Biochemist: The target is a YqcC-like domain-containing protein: MTNTTSQQYVQIKQLLIDLENELMSLAVWSETPPSPEAFLSQQPFAYDTMTLVEWIQYIFIPKMSELIEMEGPLPSRCGISPMAEEYFKQSGLDISRLMGLLASIDQELGGLAEN

The starting nanobody, numbered sequentially along its chain, is: EVQLVESGGGLVQPGGSLRLSCAASGRTSSIDVMAWFRQAPGQEREFVAGIDFIRRKLLYADSVRGRFTNSRDNSKNTLYLQMNSLRAEDTAVYYCAALLLNLGGEPDPPKYYLYWGQGTLVTVSS

Structure prediction before any mutation:
């Protein structure tokens, strides 16, 4: 019987690639990682030591990639969409595609939680 | 990759105490939650206690609240579970587990944990 989890890993991996490309297109991508001390933040999304984009780039995407590589349990909720909406609220950027990608990731992760 | 090794299990009388240790190695700086689960024969794994590093919260199942205490040794990358006032119902294999990425959900379902230790047996018996 075909493993639907394998299909979901493939789809989420593609969404992460698209997310990376969209952040680059918006010119918010960071070429320099945060300091090692920034990764020790105990605030949600490390907001005291890095930007939301840095968190996505250096924490979320690498951790999701590790979960996919290990075929491990993906998180059941994605709280990134509301955080991104608030973070970019006053930016003047057209974030419609970004928000669409984050919603698609959240939908995929929500579907995994029902299993 | 993270490796977890539990120790400290054993036989103890009701009312006694044990201290479990979970030594973590590898990429431990990337872990969002470290937790203890337990499994009695014929039962599903159940959440016991944990440290949510994102919310900066110590978490306890209602059945152990007030009797068990989590602590951490930052210099040794080790999580401890101090278990006091032990009861026969606490008899189980205790597992250390690590949840790599928590996006705001409650961390008590075992299905969200990527890394698991091999377990340490705690027997509470006269």
């Amino acid at each position: 019987m075909t493993n639907t989890t394998s299909q979901q890993y493939v789809q989420i991996k593609q969404l992460l690639i698209d997310l990376e490309n969209e952040l680059m297109s918006l010119a918010v991508w960071s070429e320099t990682p945060p300091s090692p001390e920034a990764f020790l933040s105990q605030q949600p999304f490390a907001y005291d030591t890095m930007t939301l984009v840095e968190w996505i780039q250096y924490i979320f995407i690498p951790k999701m990639s590790e979960l996919i590589e290990m075929e491990g349990p993906l998180p059941s909720r994605c709280g990134i969409s509301p955080m991104a909406e608030e973070y970019f609220k006053q930016s003047g950027l057209d974030i419609s595609r970004l928000m669409g990608l984050l919603a698609s990731i959240d939908q995929e992760l929500g579907g995994l939680a029902e299993n | 990759e993270v490796q977890l090794v539990e120790s400290g299990g054993g036989l103890v009388q009701p009312g006694g105490s044990l201290r479990l240790s979970c030594a973590a190695s590898g990429r431990t700086s990337s872990i969002d939650v470290m937790a203890w689960f337990r499994q009695a024969p014929g039962q599903e794994r159940e959440f016991v206690a944990g440290i949510d590093f994102i919310r900066r919260k110590l978490l306890y199942a209602d059945s152990v609240r007030g009797r068990f205490t989590n602590s951490r040794d930052n210099s040794k990358n080790t999580l401890y579970l101090q278990m006091n006032s032990l009861r026969a119902e606490d008899t189980a294999v205790y597992y250390c587990a690590a949840l790599l990425l928590n996006l705001g959900g409650e961390p008590d379902p075992p299905k969200y944990y990527l890394y698991w230790g091999q377990g340490t047996l705690v027997t509470v018996s006269s």

Structural biologist: All structures and effects discussed here come from computational prediction, and real binding may differ.

Biochemist: Which way does binding move with G105Q?

Structural biologist: Neither way, by prediction. In the binder's CDR3, Gly105 grazes target Arg77, whereas glutamine rests against target Pro75. That contact brings no clear benefit, so the starting sequence remains the working design.

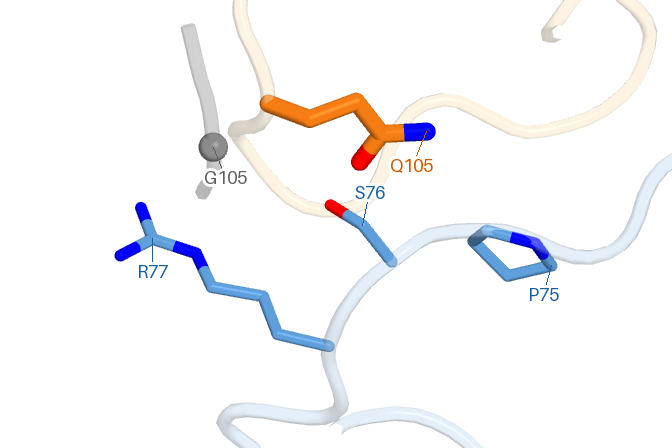
G105Q, with the old residue gray, the new one orange, and target Pro75, Ser76 and Arg77 blue. Each close-up shows one of several predicted models, with close polar atoms joined by dashes; the text counts only contacts that most of the models share.

Biochemist: Does S30W tighten or loosen the modelled complex?

Structural biologist: It tightens it, and joins the working design. Ser30 in CDR1 offers only a backbone hydrogen bond to target Lys63. Tryptophan keeps that, packs against target Pro62 and Lys63, and hydrogen-bonds to Glu66. This apparently outweighs losses elsewhere, including binder Arg27's salt bridge to target Glu66 and binder Tyr112's hydrogen bond to target Ser76.

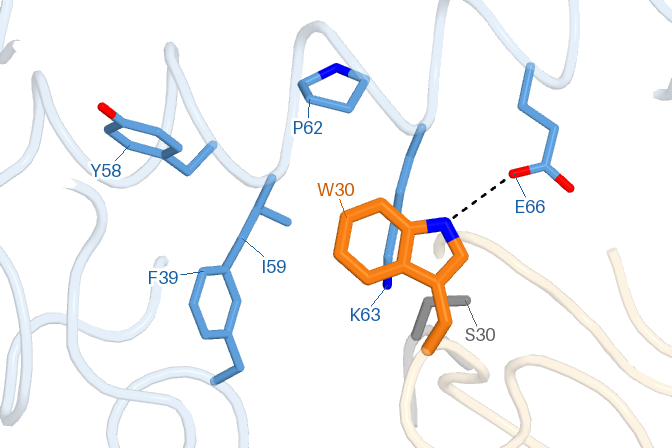
S30W beside target Pro62, Lys63 and Glu66.

Biochemist: Would Y113M be a gain or a loss?

Structural biologist: A large predicted loss. Tyr113 in CDR3 only brushes target Pro73, yet the methionine variant cannot be placed reliably on the target. That faint contact doesn't explain the drop; perhaps the ring supports the loop's shape.

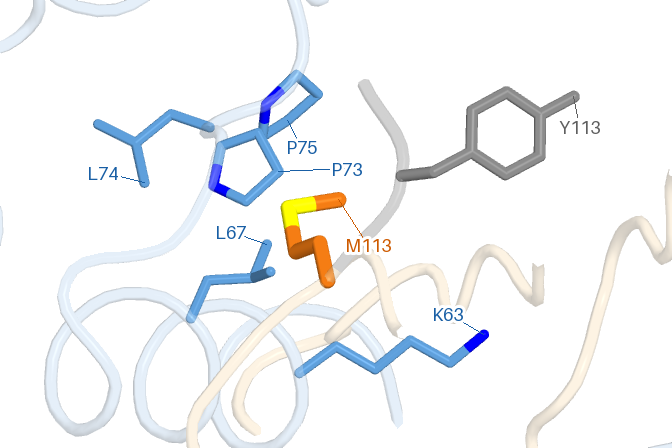
Y113M overlaid on the earlier design's pose, near target Pro73, Leu74 and Pro75.

Biochemist: Is the L101Q variant a stronger or weaker binder than the working design?

Structural biologist: Far weaker, as modelled. Leu101 in CDR3 nestles among target Phe60, Lys63, Met64 and Pro75. With glutamine, no dependable binding arrangement emerges, probably because a polar amide suits this largely hydrophobic patch poorly.

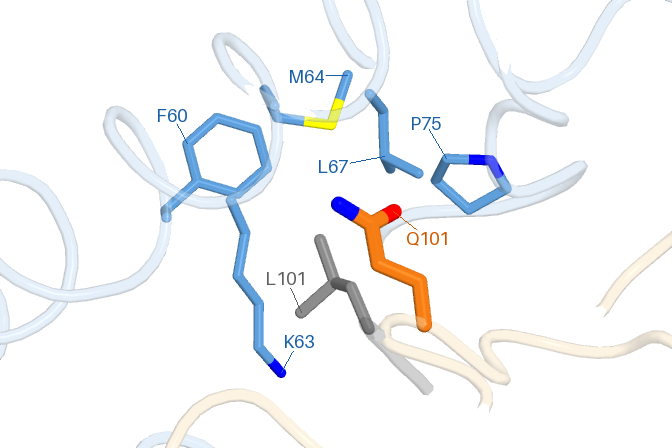
L101Q among target Phe60, Lys63, Met64 and Pro75.

Biochemist: Is binding lost, preserved or gained with L100V, E106D and Y112N together?

Structural biologist: Predicted binding declines, and the docking becomes uncertain. Of these CDR3 residues, Leu100 originally lies against target Lys63, Glu66 and Leu67, Glu106 has no consistent partner, and Tyr112 skims target Pro73, Leu74 and Ser76. No single mutation can be blamed.

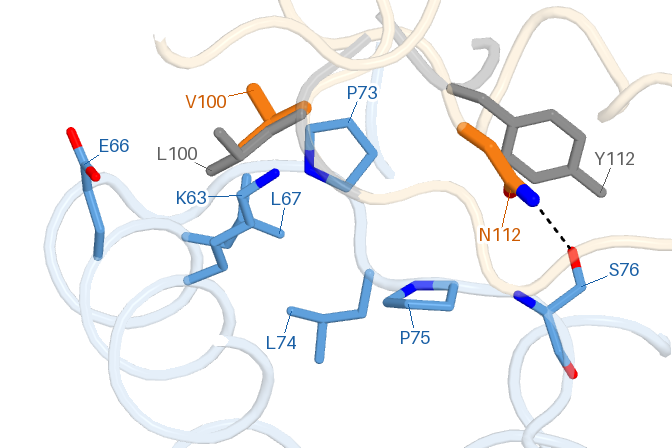
L100V and Y112N with target Lys63, Glu66, Leu67, Pro73 and Ser76.

Biochemist: In which direction does Y113N take binding?

Structural biologist: Sharply downward in the prediction, with no trustworthy placement. Binder Tyr113 has only its light contact with target Pro73 to lose. Since both a hydrophobic and a polar replacement fare badly, the aromatic ring itself may matter structurally.

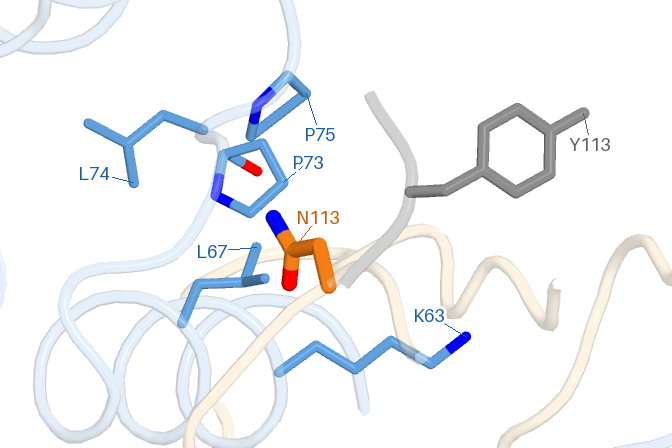
Y113N superimposed on the earlier design's pose, near target Leu67, Pro73 and Pro75.

Biochemist: Is the modelled complex tighter or looser with L103Y?

Structural biologist: Much looser. Leu103 in CDR3 fits against target Trp55, Pro75 and Cys78, while the tyrosine variant finds no convincing fit. The site may be too confined for a rigid ring tipped with a hydroxyl.

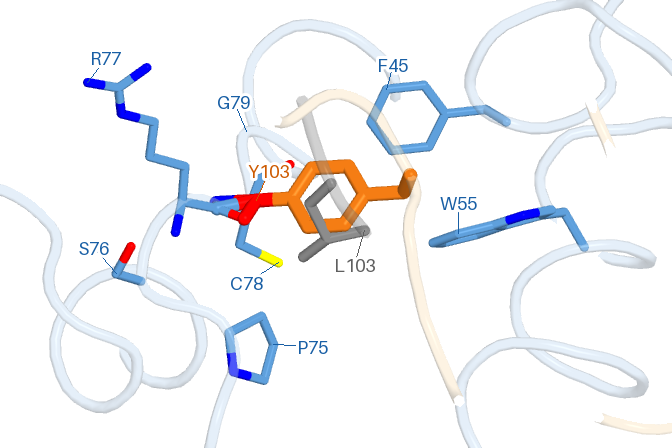
L103Y beside target Trp55, Pro75 and Cys78.

Biochemist: Does L101S count as a gain or a loss?

Structural biologist: A heavy loss is expected, and the binder's position becomes unclear. Serine is small and polar, so it presumably cannot replace leucine's packing against target Phe60, Lys63, Met64 and Pro75. Like glutamine, it points to a need for hydrophobic bulk here.

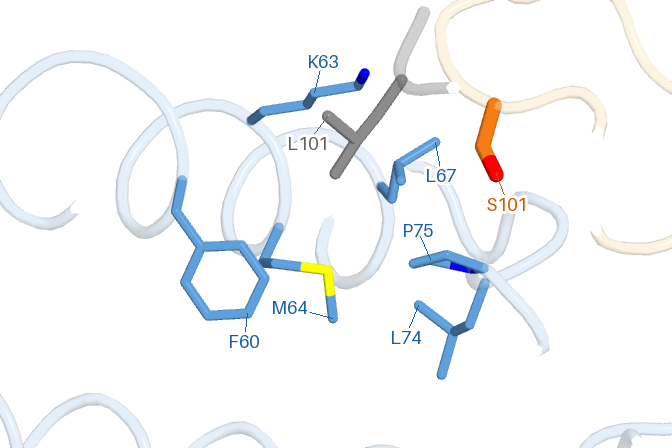
L101S among target Phe60, Lys63, Met64 and Pro75.

Biochemist: Do F53L, L114M and Y115W make a stronger or weaker binder?

Structural biologist: Neither; predicted binding is about on par, so the working design stays. Binder position 53 in CDR2 makes no lasting contact either way. In CDR3, Met114 covers target Leu67, Met70 and Pro73 as leucine does, while Trp115 keeps tyrosine's contact with target Met70 but loses its hydrogen bond to Glu66. Gains elsewhere, including binder Arg27's restored salt bridge, may compensate.

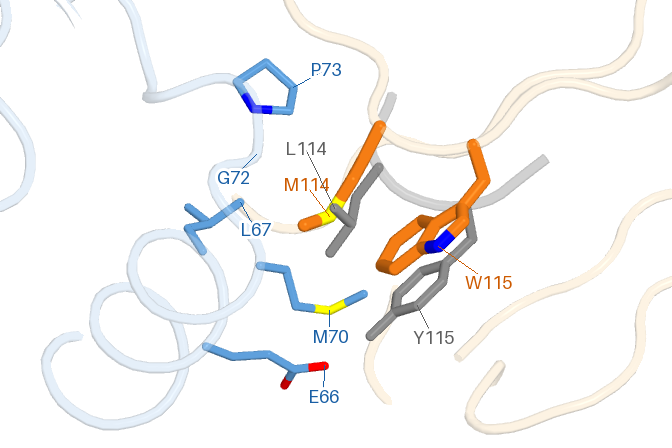
L114M and Y115W with target Glu66, Leu67, Met70 and Pro73.

Biochemist: Is binding lost, preserved or gained with R56N?

Structural biologist: Gained, by prediction, and the mutation is kept. Arg56 in CDR2 leans on target Gln42, which the shorter asparagine hardly reaches. Meanwhile, binder Trp30 picks up target Ile59. Less bulk beside Gln42 may let the binder settle better.

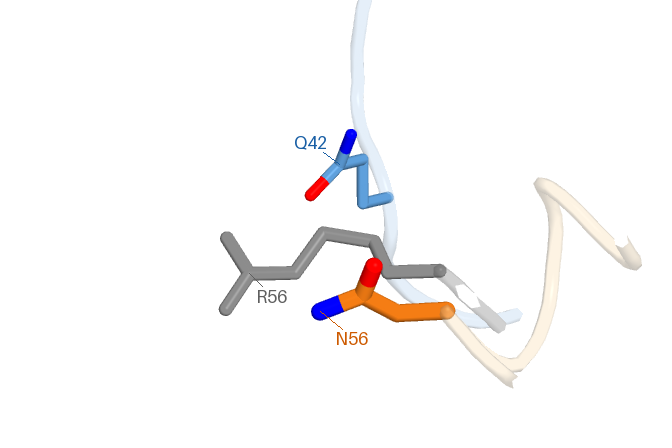
R56N beside target Gln42.

Biochemist: Which way does G105Q move binding in this working design?

Structural biologist: Upward: predicted binding improves, so it is carried forward. Binder Gly105 brushes target Ser76, and glutamine lightly touches both Pro75 and Ser76. Such slight contacts don't explain the gain. The same mutation is neutral in the starting design, so its value seems to depend on context.

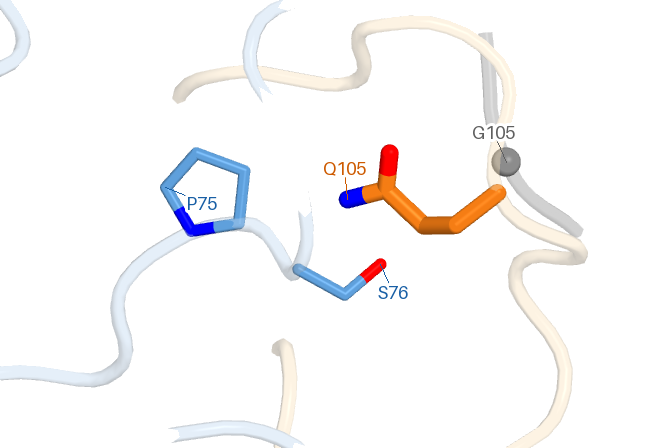
G105Q near target Pro75 and Ser76.

Biochemist: Does N56Y tighten or loosen the computed complex?

Structural biologist: It loosens it. Tyrosine presses against target Gln42, which binder Asn56 only grazes. As with arginine, a larger side chain makes more contact yet fares worse, suggesting that bulk is unwelcome here.

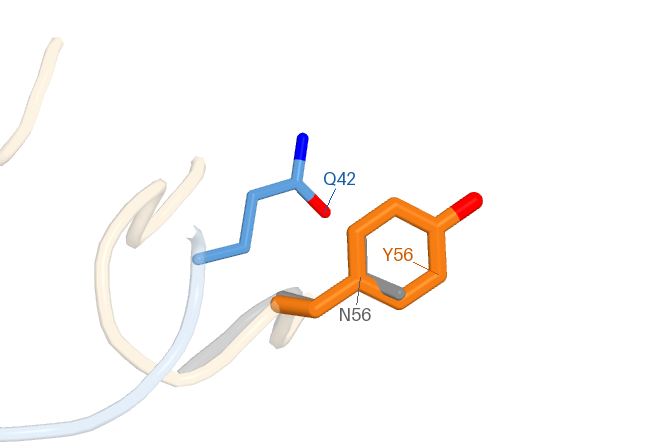
N56Y beside target Gln42.

Biochemist: Would L114E be a gain or a loss?

Structural biologist: A large predicted loss, leaving no reliable bound arrangement. Binder Leu114 sits on target Leu67, Met70 and Pro73. Burying a carboxylate there would probably cost its hydration without offering a compensating charge.

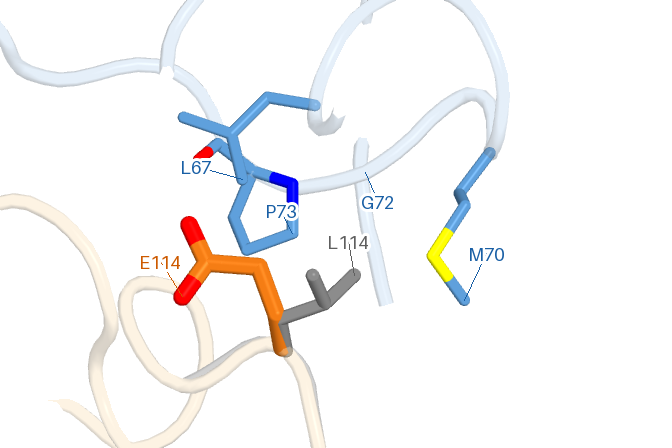
L114E laid over the earlier design's pose, with target Leu67, Met70 and Pro73.

Biochemist: Is the S29R variant stronger or weaker?

Structural biologist: About level in predicted binding, so it isn't adopted. Ser29 in CDR1 skims target Phe39 and Leu40. Arginine lies against Leu40, presumably through its aliphatic stem, without evident benefit.

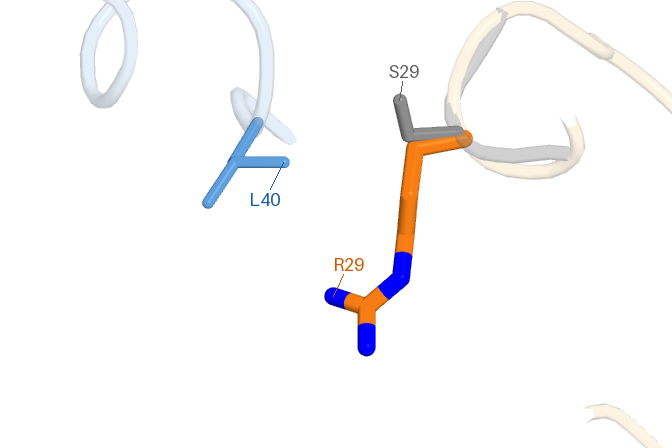
S29R beside target Leu40.

Biochemist: Is binding lost, preserved or gained with W30S?

Structural biologist: Modelled binding declines. Binder Trp30 here contacts target Phe39, Ile59, Pro62 and Lys63 and hydrogen-bonds to Glu66. Serine retains only the backbone bond to Lys63. The reversal supports the value of the indole, which combines a broad face with a hydrogen-bond donor.

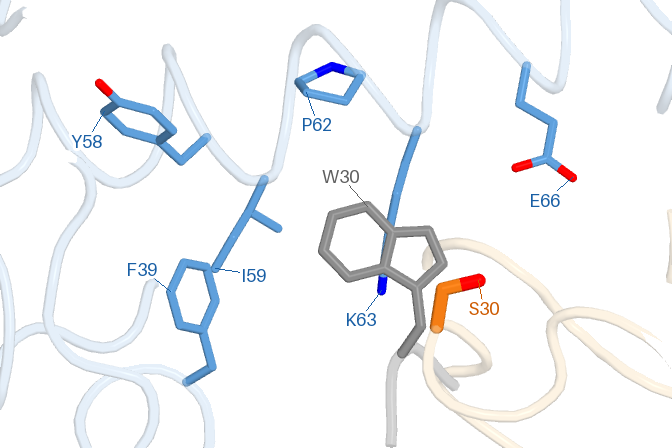
W30S with target Phe39, Ile59, Pro62, Lys63 and Glu66.

Biochemist: In which direction does binding go with N56R?

Structural biologist: Downward, as computed. Arginine replaces asparagine's glancing contact with packing and a hydrogen bond to target Gln42. Those contacts alone don't account for a decline, but it again fits a preference for a compact residue.

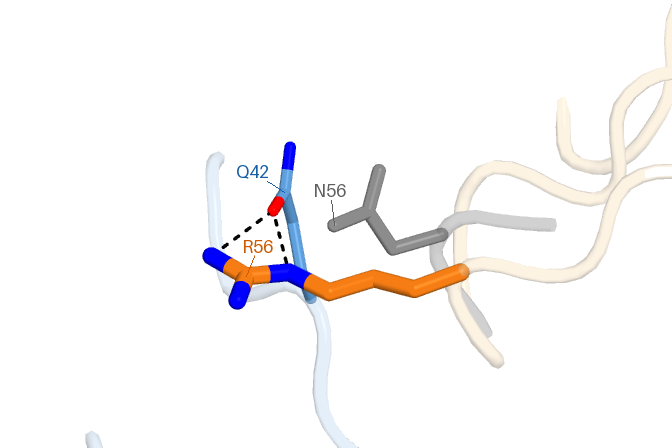
N56R beside target Gln42.

Biochemist: Do S29R, R55G and L100V together tighten or loosen the modelled complex?

Structural biologist: They tighten it, and all are kept. Binder Arg29 rests on target Leu40, which serine only skims. In CDR2, Arg55 has no steady partner, whereas Gly55 forms a backbone-to-backbone hydrogen bond with target Gln42, and binder Ile54 now meets target Pro44. Binder Val100 keeps leucine's backbone bond to target Lys63 and its packing against Lys63 and Leu67, but not Glu66. Glycine's flexibility may let CDR2 approach more closely, though the credit can't be divided.

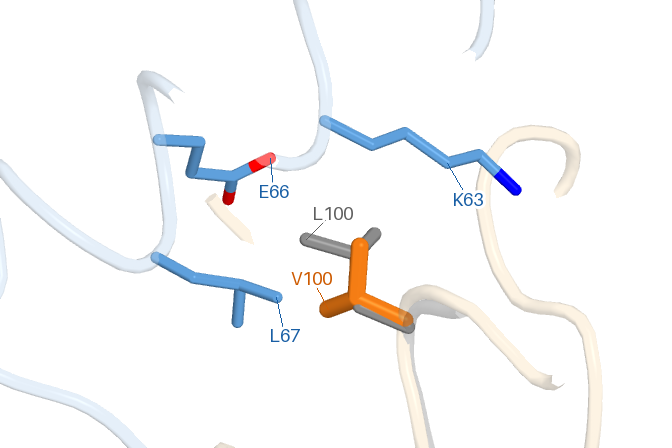
L100V beside target Lys63, Glu66 and Leu67.

Biochemist: Which design comes out best overall?

Structural biologist: That one, carrying S29R, S30W, R55G, R56N, L100V and G105Q. It is predicted to bind far better than the start, with moderate confidence in its interface.

Its sequence is: EVQLVESGGGLVQPGGSLRLSCAASGRTRWIDVMAWFRQAPGQEREFVAGIDFIGNKLLYADSVRGRFTNSRDNSKNTLYLQMNSLRAEDTAVYYCAALVLNLGQEPDPPKYYLYWGQGTLVTVSS

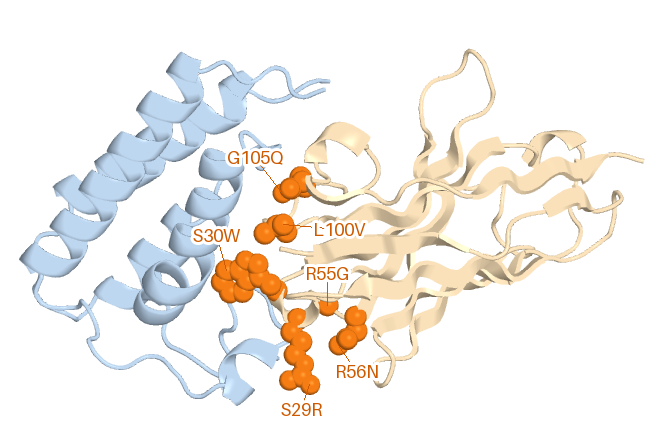
The whole final complex, with the target pale blue, the binder pale orange, and side chains that differ from the start as orange spheres.

Biochemist: What does this target want from a binder?

Structural biologist: The predictions favor a hydrophobic CDR3 face: Leu101 against target Phe60 and Met64, Leu103 against target Trp55, Pro75 and Cys78, and Leu114 against target Leu67, Met70 and Pro73. Methionine at binder position 114 and valine at 100 appear acceptable, though both are seen only in combinations.

Target Lys63 and Glu66 anchor the polar contacts. Lys63 takes a salt bridge from binder Asp32 and backbone hydrogen bonds from binder Trp30 and Val100, while Glu66 accepts hydrogen bonds from binder Trp30 and Tyr115. In the binder, the predictions prefer tryptophan at 30, compact asparagine at 56 and, with those present, glutamine at 105. Arg29, Gly55 and Val100 are favored as a set.

They disfavor polar residues at binder position 101, tyrosine at 103, negative charge at 114, bulky side chains at 56, and replacing Tyr113 with methionine or asparagine, however little it touches the target.